The binder covered a largely acidic helical face of the target, an Hpt domain-containing protein from Eubacteriales. This surface ran from Pro94 to Asp109, taking in several glutamates, Gln98, Arg99, Arg101 and Leu106, with Arg73 and the Gly11 loop alongside. All structures and outcomes here were computed, by predicting each complex and evaluating its interface, and none was measured.

Target sequence: MTLQECYEKLGGDYGAVSSRLPSEKFIQKYVLKFAEDKTMELLESSFEGGNFDEAFRAAHTIKGMCQNLSFARLEKSSSALTEALRGGRSPEAPELLQRVREDYELTADTIKEYKSGL

Starting nanobody sequence: QVQLVESGGGLVQAGGSLRLSCAASGFTVSSNFMRWYRQAPGKEREWVAAILRRNGRTYYADSVKGRFTISRDNAKNTVYLQMNSLKPEDTAVYYCNVAIYGRKGEYIDYWGQGTQVTVSA

A model of the two together, with the target as the first chain:
Amino acid sequence: MTLQECYEKLGGDYGAVSSRLPSEKFIQKYVLKFAEDKTMELLESSFEGGNFDEAFRAAHTIKGMCQNLSFARLEKSSSALTEALRGGRSPEAPELLQRVREDYELTADTIKEYKSGL
Amino acid sequence: QVQLVESGGGLVQAGGSLRLSCAASGFTVSSNFMRWYRQAPGKEREWVAAILRRNGRTYYADSVKGRFTISRDNAKNTVYLQMNSLKPEDTAVYYCNVAIYGRKGEYIDYWGQGTQVTVSA
Repeated sequence: MTLQECYEKLGGDYGAVSSRLPSEKFIQKYVLKFAEDKTMELLESSFEGGNFDEAFRAAHTIKGMCQNLSFARLEKSSSALTEALRGGRSPEAPELLQRVREDYELTADTIKEYKSGL
Repeated sequence: QVQLVESGGGLVQAGGSLRLSCAASGFTVSSNFMRWYRQAPGKEREWVAAILRRNGRTYYADSVKGRFTISRDNAKNTVYLQMNSLKPEDTAVYYCNVAIYGRKGEYIDYWGQGTQVTVSA
């Protein structure tokens, strides 16, 4: 799978990231680093433990990484969750976390598939 | 054509059990994120349970955790919701849901018509 195909499968915007960053090798480096990041584990544990300030910061971090990499699909779900955790847990937060889990699994699995063909 | 058909609802006494089924066609349940929602009279629709596509990990709303179990049978292309220790508060129309990624980069949510669950005191 190519890097462009990886972006298509995970619902990213390859045109946006390739116009902003200078090379495919640079983009690849940070895409692979995303798969090693542990912020999703922190989001899960902090939300389950009722630490909603920490959960907010974790969701916001995921959103920021997605903005930098143009992971448009996961950016949308993580942005919605970030707002649902701002200043505490809103009633919608559990459903929005579920949407983040789904988009994150797709994104991470797609990157792992991409990595395995390198 | 994507279709979701729920079944298995009914009237049950508090403490009882029901198993809901969601038969899917036009897509493969194991390749998608399958969810259950419910809507009680006078309330907004709420998420109940979900199963992730690849690893099959399951997640639940706090109100049903420990009592409800989502599962799937990939050979039958069907998702289930096993509901145990039912309470009157579980009375609702239950909906099966899938979100499929469209050509324009949008999610398209598909819903079944729902199945009524009524839990008497």

Residues were numbered sequentially along each chain, without an antibody scheme. Substitutions were always in the binder, and each variant was built on and compared with the baseline, the best design up to that point.

## Variant 1

With p.Phe33Asn in CDR1, computed binding went down sharply. Asn33 kept the phenyl ring's contact with target Glu102 and added a hydrogen bond to target Glu105. However, binder Tyr37 and Arg53 lost hydrogen bonds to target Arg99 and Glu105, so wider rearrangement may have outweighed the gains.

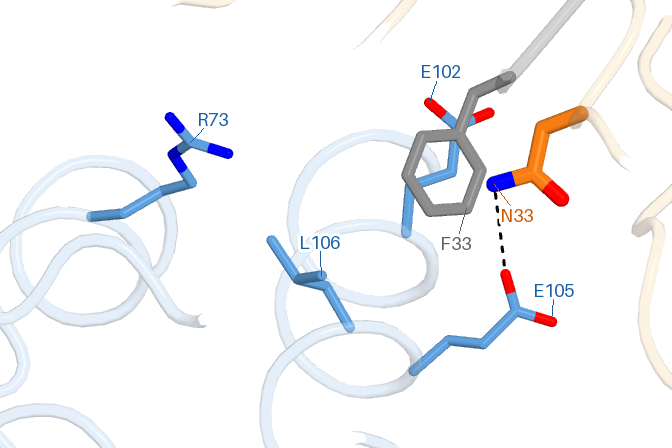
p.Phe33Asn with target Arg73, Glu102, Glu105 and Leu106; close-ups show old side chains gray, new ones orange and target residues blue. Each close-up shows one of several predicted models, with close polar atoms joined by dashes; the text counts only contacts that most of the models share.

## Variant 2

The pair p.Phe33Asp and p.Tyr101Phe (CDR3) ranked lower. Phe101 preserved the tyrosine's contacts with target Gly11 and Arg73, while Asp33 brought a negative charge beside target Glu102. Repulsion was a plausible cause, though binder Arg54 also lost its salt bridge to target Asp109.

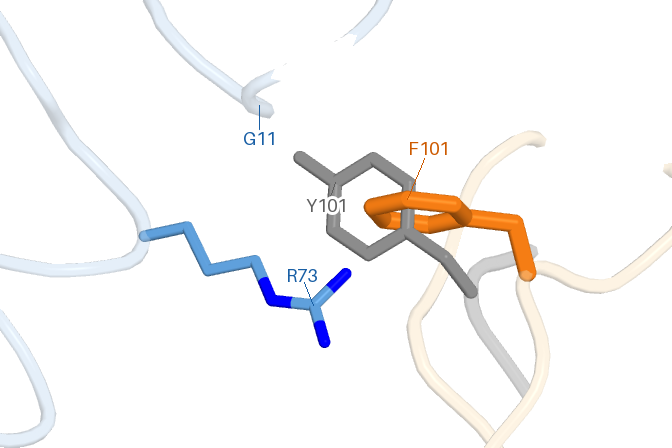
p.Tyr101Phe with target Gly11 and Arg73.

## Variant 3

In CDR1, p.Arg35Tyr was predicted to be very harmful. Arg35 had formed a salt bridge with target Glu102 despite lying near the like-charged target Arg99. The variant could not be docked reliably, perhaps because neutral tyrosine could not replace that ion pair.

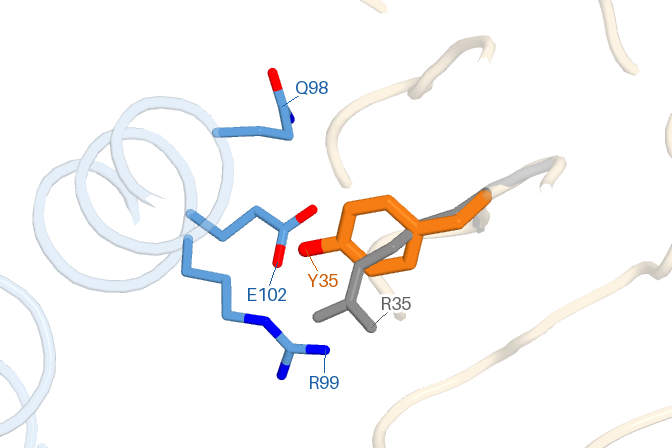
p.Arg35Tyr overlaid on the baseline pose, with target Gln98, Arg99 and Glu102.

## Variant 4

Combining p.Phe33Met with p.Tyr59Arg (CDR2) underperformed badly in silico. The original rings had rested against target Glu102 (Phe33) and target Gln98 and Arg101 (Tyr59). No dependable complex emerged, and this variant alone could not apportion the loss.

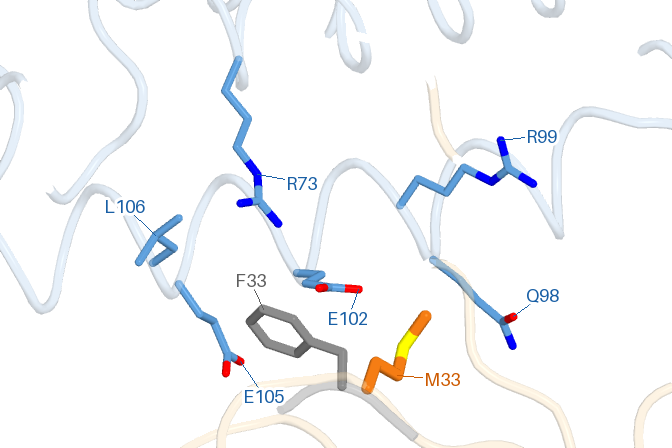
p.Phe33Met with target Gln98, Arg99, Glu102 and Glu105.

## Variant 5

On its own, p.Tyr59Arg made predicted binding much weaker. The binder's placement again became uncertain, so this substitution could account for the previous result. It probably traded useful aromatic packing for a positive charge next to target Arg101.

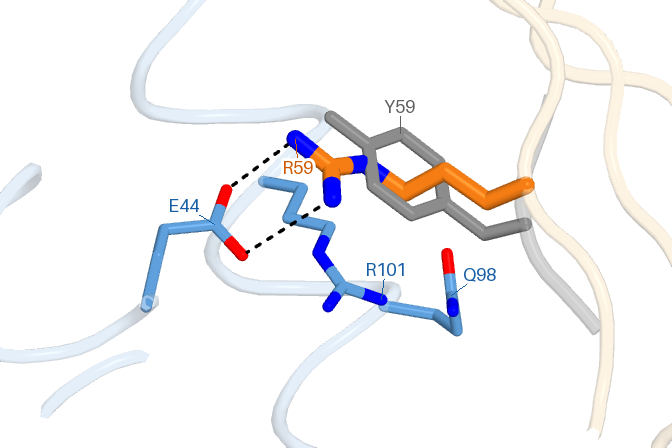
p.Tyr59Arg with target Glu44, Gln98 and Arg101.

## Variant 6

A variant carrying p.Arg54Tyr (CDR2) and p.Tyr101Lys ranked far lower, with no trustworthy binding geometry. The first substitution removed the charge that had paired with target Asp109, and the second put a cation where a ring had met target Arg73. Either could have been responsible.

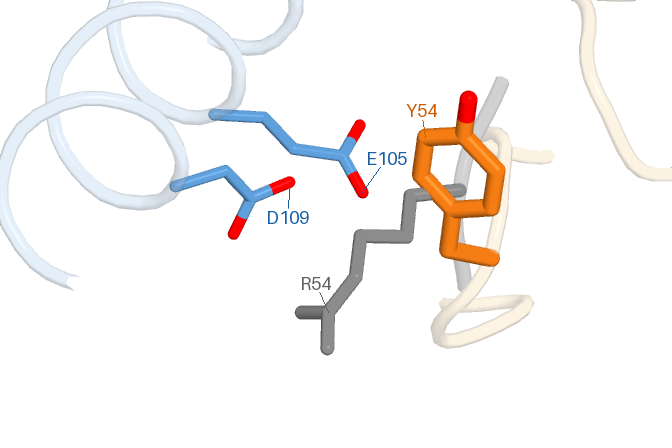
p.Arg54Tyr with target Glu105 and Asp109.

## Variant 7

Computed binding went up with p.Tyr107Glu in CDR3, which became the baseline. Tyr107 had lain against target Arg73 and hydrogen-bonded to target Asp103, whereas Glu107 only grazed target Arg99. Binder Tyr101 gained a hydrogen bond to target Arg73 but left target Gly11. These contacts did not clearly explain the improvement.

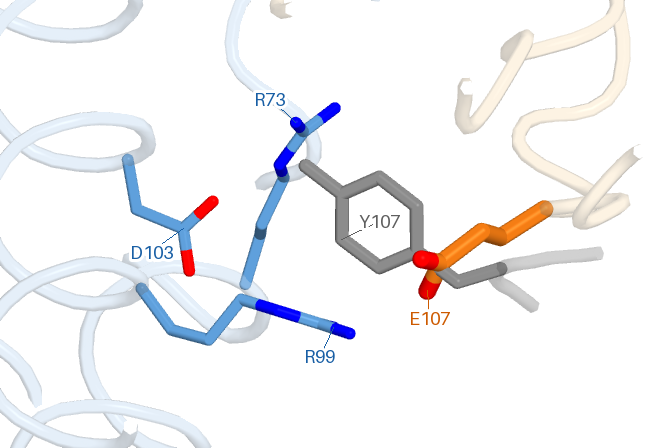
p.Tyr107Glu with target Arg73, Arg99 and Asp103.

## Variant 8

Together, p.Phe33Leu and p.Tyr101Ala were predicted to be strongly harmful, and the pose was unresolved. Phe33 had contacted target Glu102 and Glu105, and alanine could not reproduce Tyr101's packing and hydrogen bond with target Arg73. Losing both rings may have removed too much contact surface.

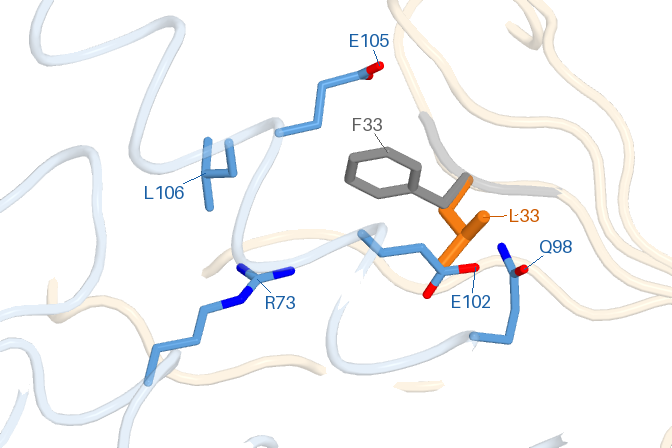
p.Phe33Leu overlaid on the baseline pose, with target Glu102, Glu105 and Leu106.

## Variant 9

Predicted binding was far weaker with p.Arg35Glu and p.Tyr101Arg, which yielded no credible complex. In the baseline arrangement, both would have confronted like charges: Glu35 at its former salt-bridge partner, target Glu102, and Arg101 at target Arg73.

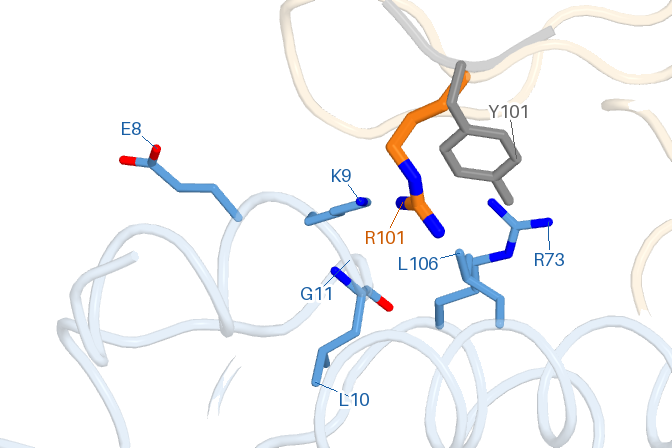
p.Tyr101Arg overlaid on the baseline pose, with target Glu8, Lys9, Gly11 and Arg73.

## Variant 10

The substitutions p.Arg35Met and p.Leu52Ala (CDR2) ranked much lower, leaving the docking uncertain. Methionine offered length but no charge for target Glu102, and alanine shortened a side chain that had touched target Arg101, Glu102 and Glu105. Their effects could not be separated.

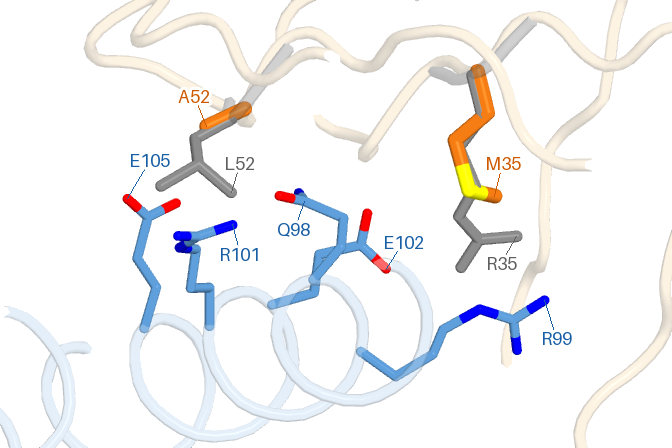
p.Arg35Met and p.Leu52Ala overlaid on the baseline pose, with target Arg99, Arg101, Glu102 and Glu105.

## Variant 11

With p.Phe33Tyr and p.Gly105Phe (CDR3), the binder outperformed the baseline in silico and replaced it. Tyr33 kept the ring against target Glu102 and added hydrogen bonds to target Glu105 and the backbone of target Glu102 and Leu106. Where glycine had made no lasting contact, Phe105 covered target Gly11, Gly12, Asp13 and Ala72, a patch whose small residues may suit a flat ring. Either substitution could have supplied the gain.

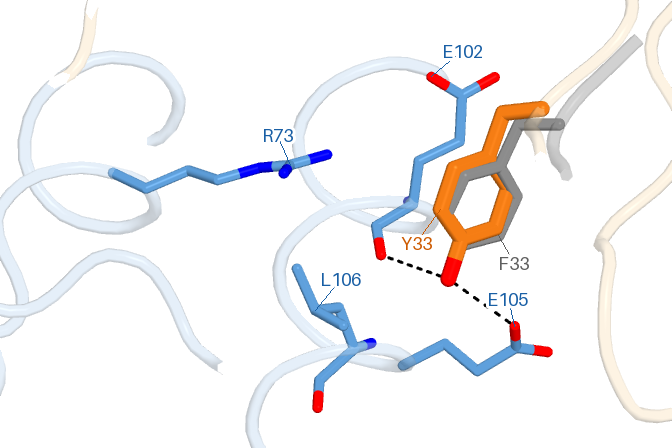
p.Phe33Tyr with target Arg73, Glu102, Glu105 and Leu106.

## Variant 12

Computed binding went down steeply with p.Tyr59Glu and p.Phe105Ile. Glu59 formed a salt bridge with target Arg101, but Ile105 no longer held the glycine-rich patch, and binder Tyr37 lost target Glu95. Several new salt bridges apparently did not compensate for the lost aromatic contacts.

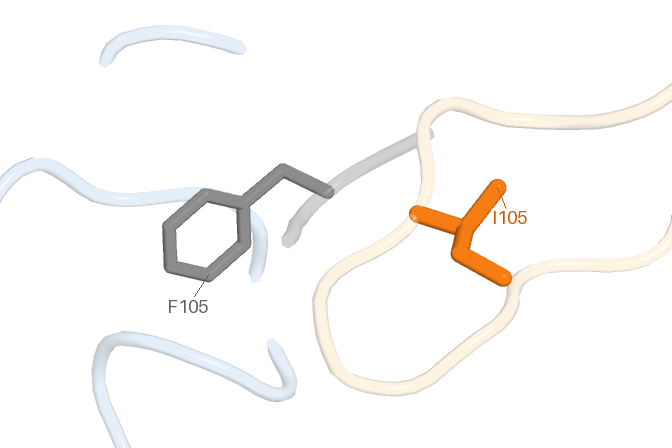
p.Phe105Ile, with the baseline binder overlaid on the new pose and no target residue near enough to draw.

## Variant 13

The pair p.Tyr33Asn and p.Glu107Thr ranked higher and was carried forward. Asn33 still touched target Glu102 but lacked the tyrosine's hydrogen bonds. Thr107 gave up a salt bridge that Glu107 had by then formed with target Arg99, and only brushed target Arg73 and Asp103. The benefit may have been indirect: binder Arg53 gained target Leu106 and Asp109, and binder Tyr101 hydrogen-bonded to the backbone of target Glu102. Asn33, unfavorable in variant 1, was thus accommodated in this different background.

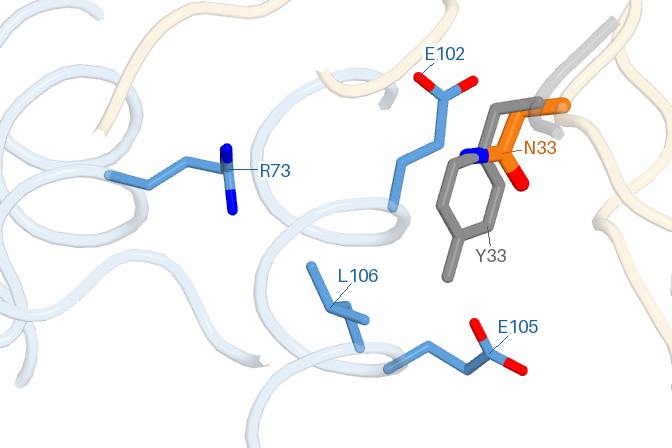
p.Tyr33Asn with target Arg73, Glu102, Glu105 and Leu106.

## Variant 14

Introducing p.Arg35Leu and p.Tyr59Val was predicted to be severely harmful, and no reliable pose was found. These aliphatic residues removed the charge facing target Glu102 and the ring against target Gln98 and Arg101, echoing earlier losses at both positions.

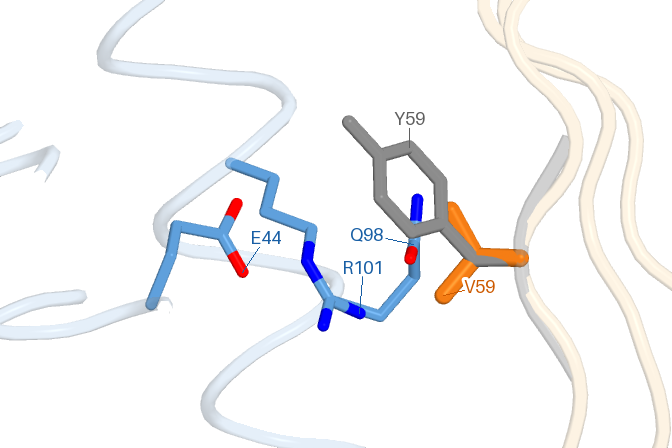
p.Tyr59Val overlaid on the baseline pose, with target Glu44, Gln98 and Arg101.

## Variant 15

In CDR3, p.Glu106Gln gave weaker predicted binding. The backbone hydrogen bond from this position to target Arg73 disappeared, as did binder Tyr101's contacts with target Glu102, Asp103 and Leu106. Glutamine has the same backbone, so removing the charge probably acted by repositioning the loop.

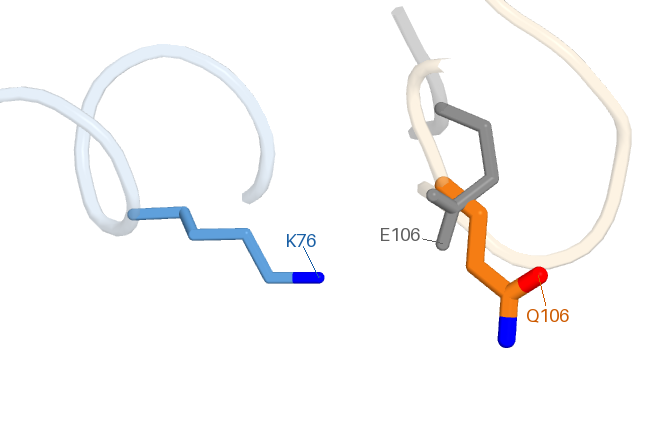
p.Glu106Gln with target Lys76.

## Variant 16

The combination of p.Asn55Thr (CDR2) and p.Tyr101Arg underperformed in silico. Thr55 turned a marginal contact with target Glu105 into a hydrogen bond. Arg101, however, abandoned the tyrosine's contacts with target Glu102, Asp103 and Leu106 for the backbone of target Glu8 and Lys9. It also lay near the like-charged target Arg73, making it the likelier liability.

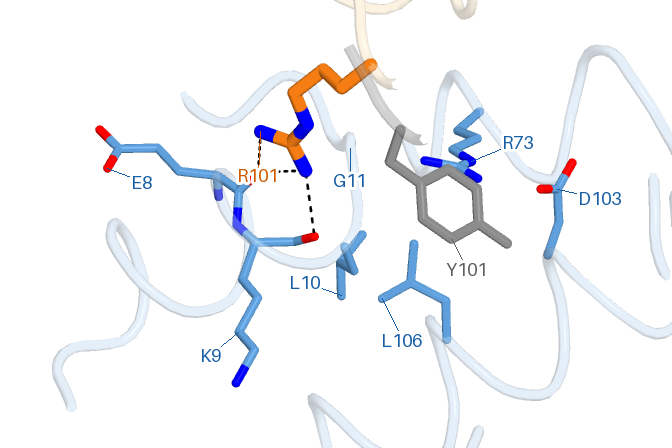
p.Tyr101Arg with target Glu8, Lys9, Arg73, Asp103 and Leu106.

## Variant 17

With p.Arg53Asn (CDR2) and p.Tyr101Leu, computed binding went down markedly. The pose shifted, and Asn53 retained neither the arginine's salt bridges to target Glu105 and Asp109 nor its contact with target Leu106. Leu101, unable to make side-chain hydrogen bonds, scarcely reached target Arg73. Both losses probably contributed.

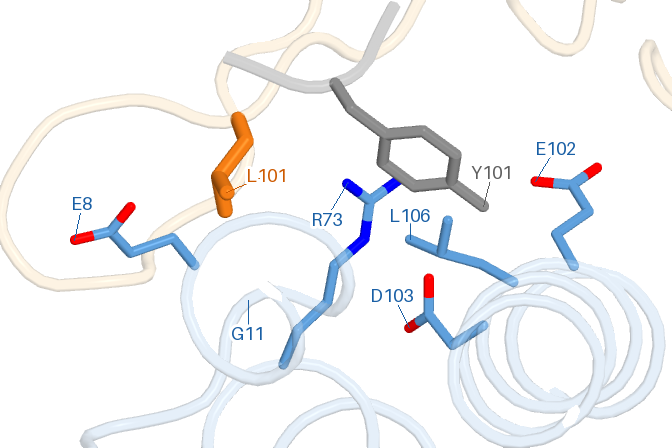
p.Tyr101Leu with target Arg73, Glu102, Asp103 and Leu106.

## Variant 18

The pair p.Leu52Phe and p.Tyr101Trp ranked far lower. Phe52 extended the contact from target Glu105 to Arg101 and Glu102, while Trp101 met target Gly11 and Arg73 without the tyrosine's hydrogen bonds. Binder Arg53 lost target Leu106 and Asp109, suggesting that the larger rings displaced neighboring contacts.

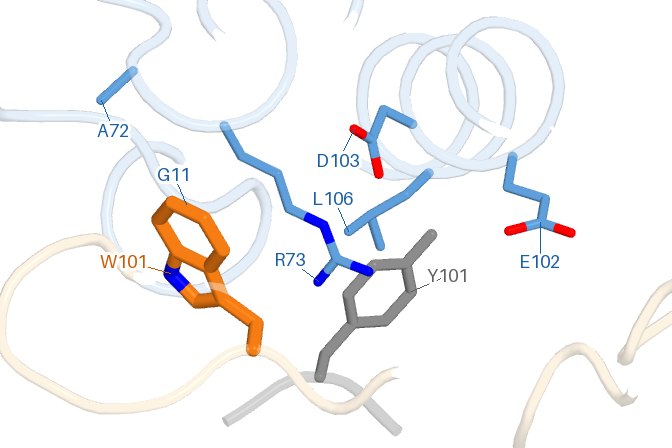
p.Tyr101Trp with target Gly11, Arg73, Glu102, Asp103 and Leu106.

## Final design and target preferences

Variant 13 was the best overall. It carried p.Phe33Asn, p.Gly105Phe and p.Tyr107Thr relative to the starting nanobody, ranked far higher than it, and had a confidently predicted interface.

Final sequence: QVQLVESGGGLVQAGGSLRLSCAASGFTVSSNNMRWYRQAPGKEREWVAAILRRNGRTYYADSVKGRFTISRDNAKNTVYLQMNSLKPEDTAVYYCNVAIYGRKFETIDYWGQGTQVTVSA

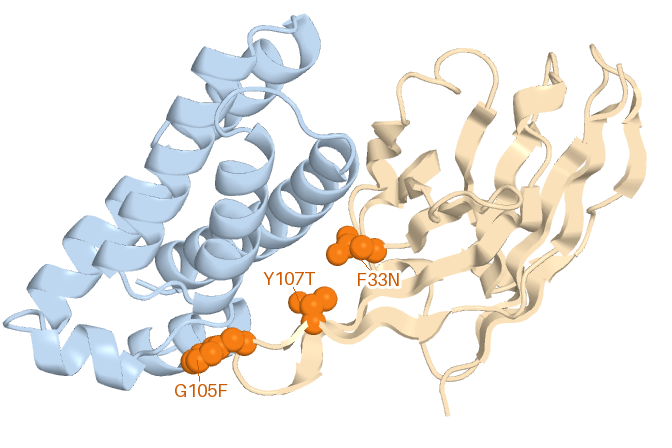
The final complex, with the target pale blue, the binder pale orange and side chains differing from the start as orange spheres.

The predictions favored arginines facing the target's acidic residues: binder Arg35 at Glu102, and binder Arg53 at Glu105 and Asp109. They also favored binder Tyr59 against target Gln98 and Arg101, and binder Phe105 over the target's glycine-rich loop. Binder Tyr101 combined packing against target Arg73 and Leu106 with hydrogen bonds to target Asp103 and the Glu102 backbone. Every variant replacing one of these residues ranked lower, although only positions 35 and 59 were tested singly.

Binder Glu106 was preferred to glutamine, and the CDR3 backbone hydrogen-bonded to target Arg73. Framework Tyr37 and Trp47, never varied, covered the target helix from Pro94 to Arg99. The best choice at binder position 33 appeared to depend on context, and position 107 did not need a ring.

The predictions argued against removing the charge at binder position 35, placing cations beside target Arg73 or Arg101, placing an acid beside target Glu102, and swapping the interface rings for aliphatic side chains. An added hydrogen bond or salt bridge was often not enough when established contacts were lost elsewhere.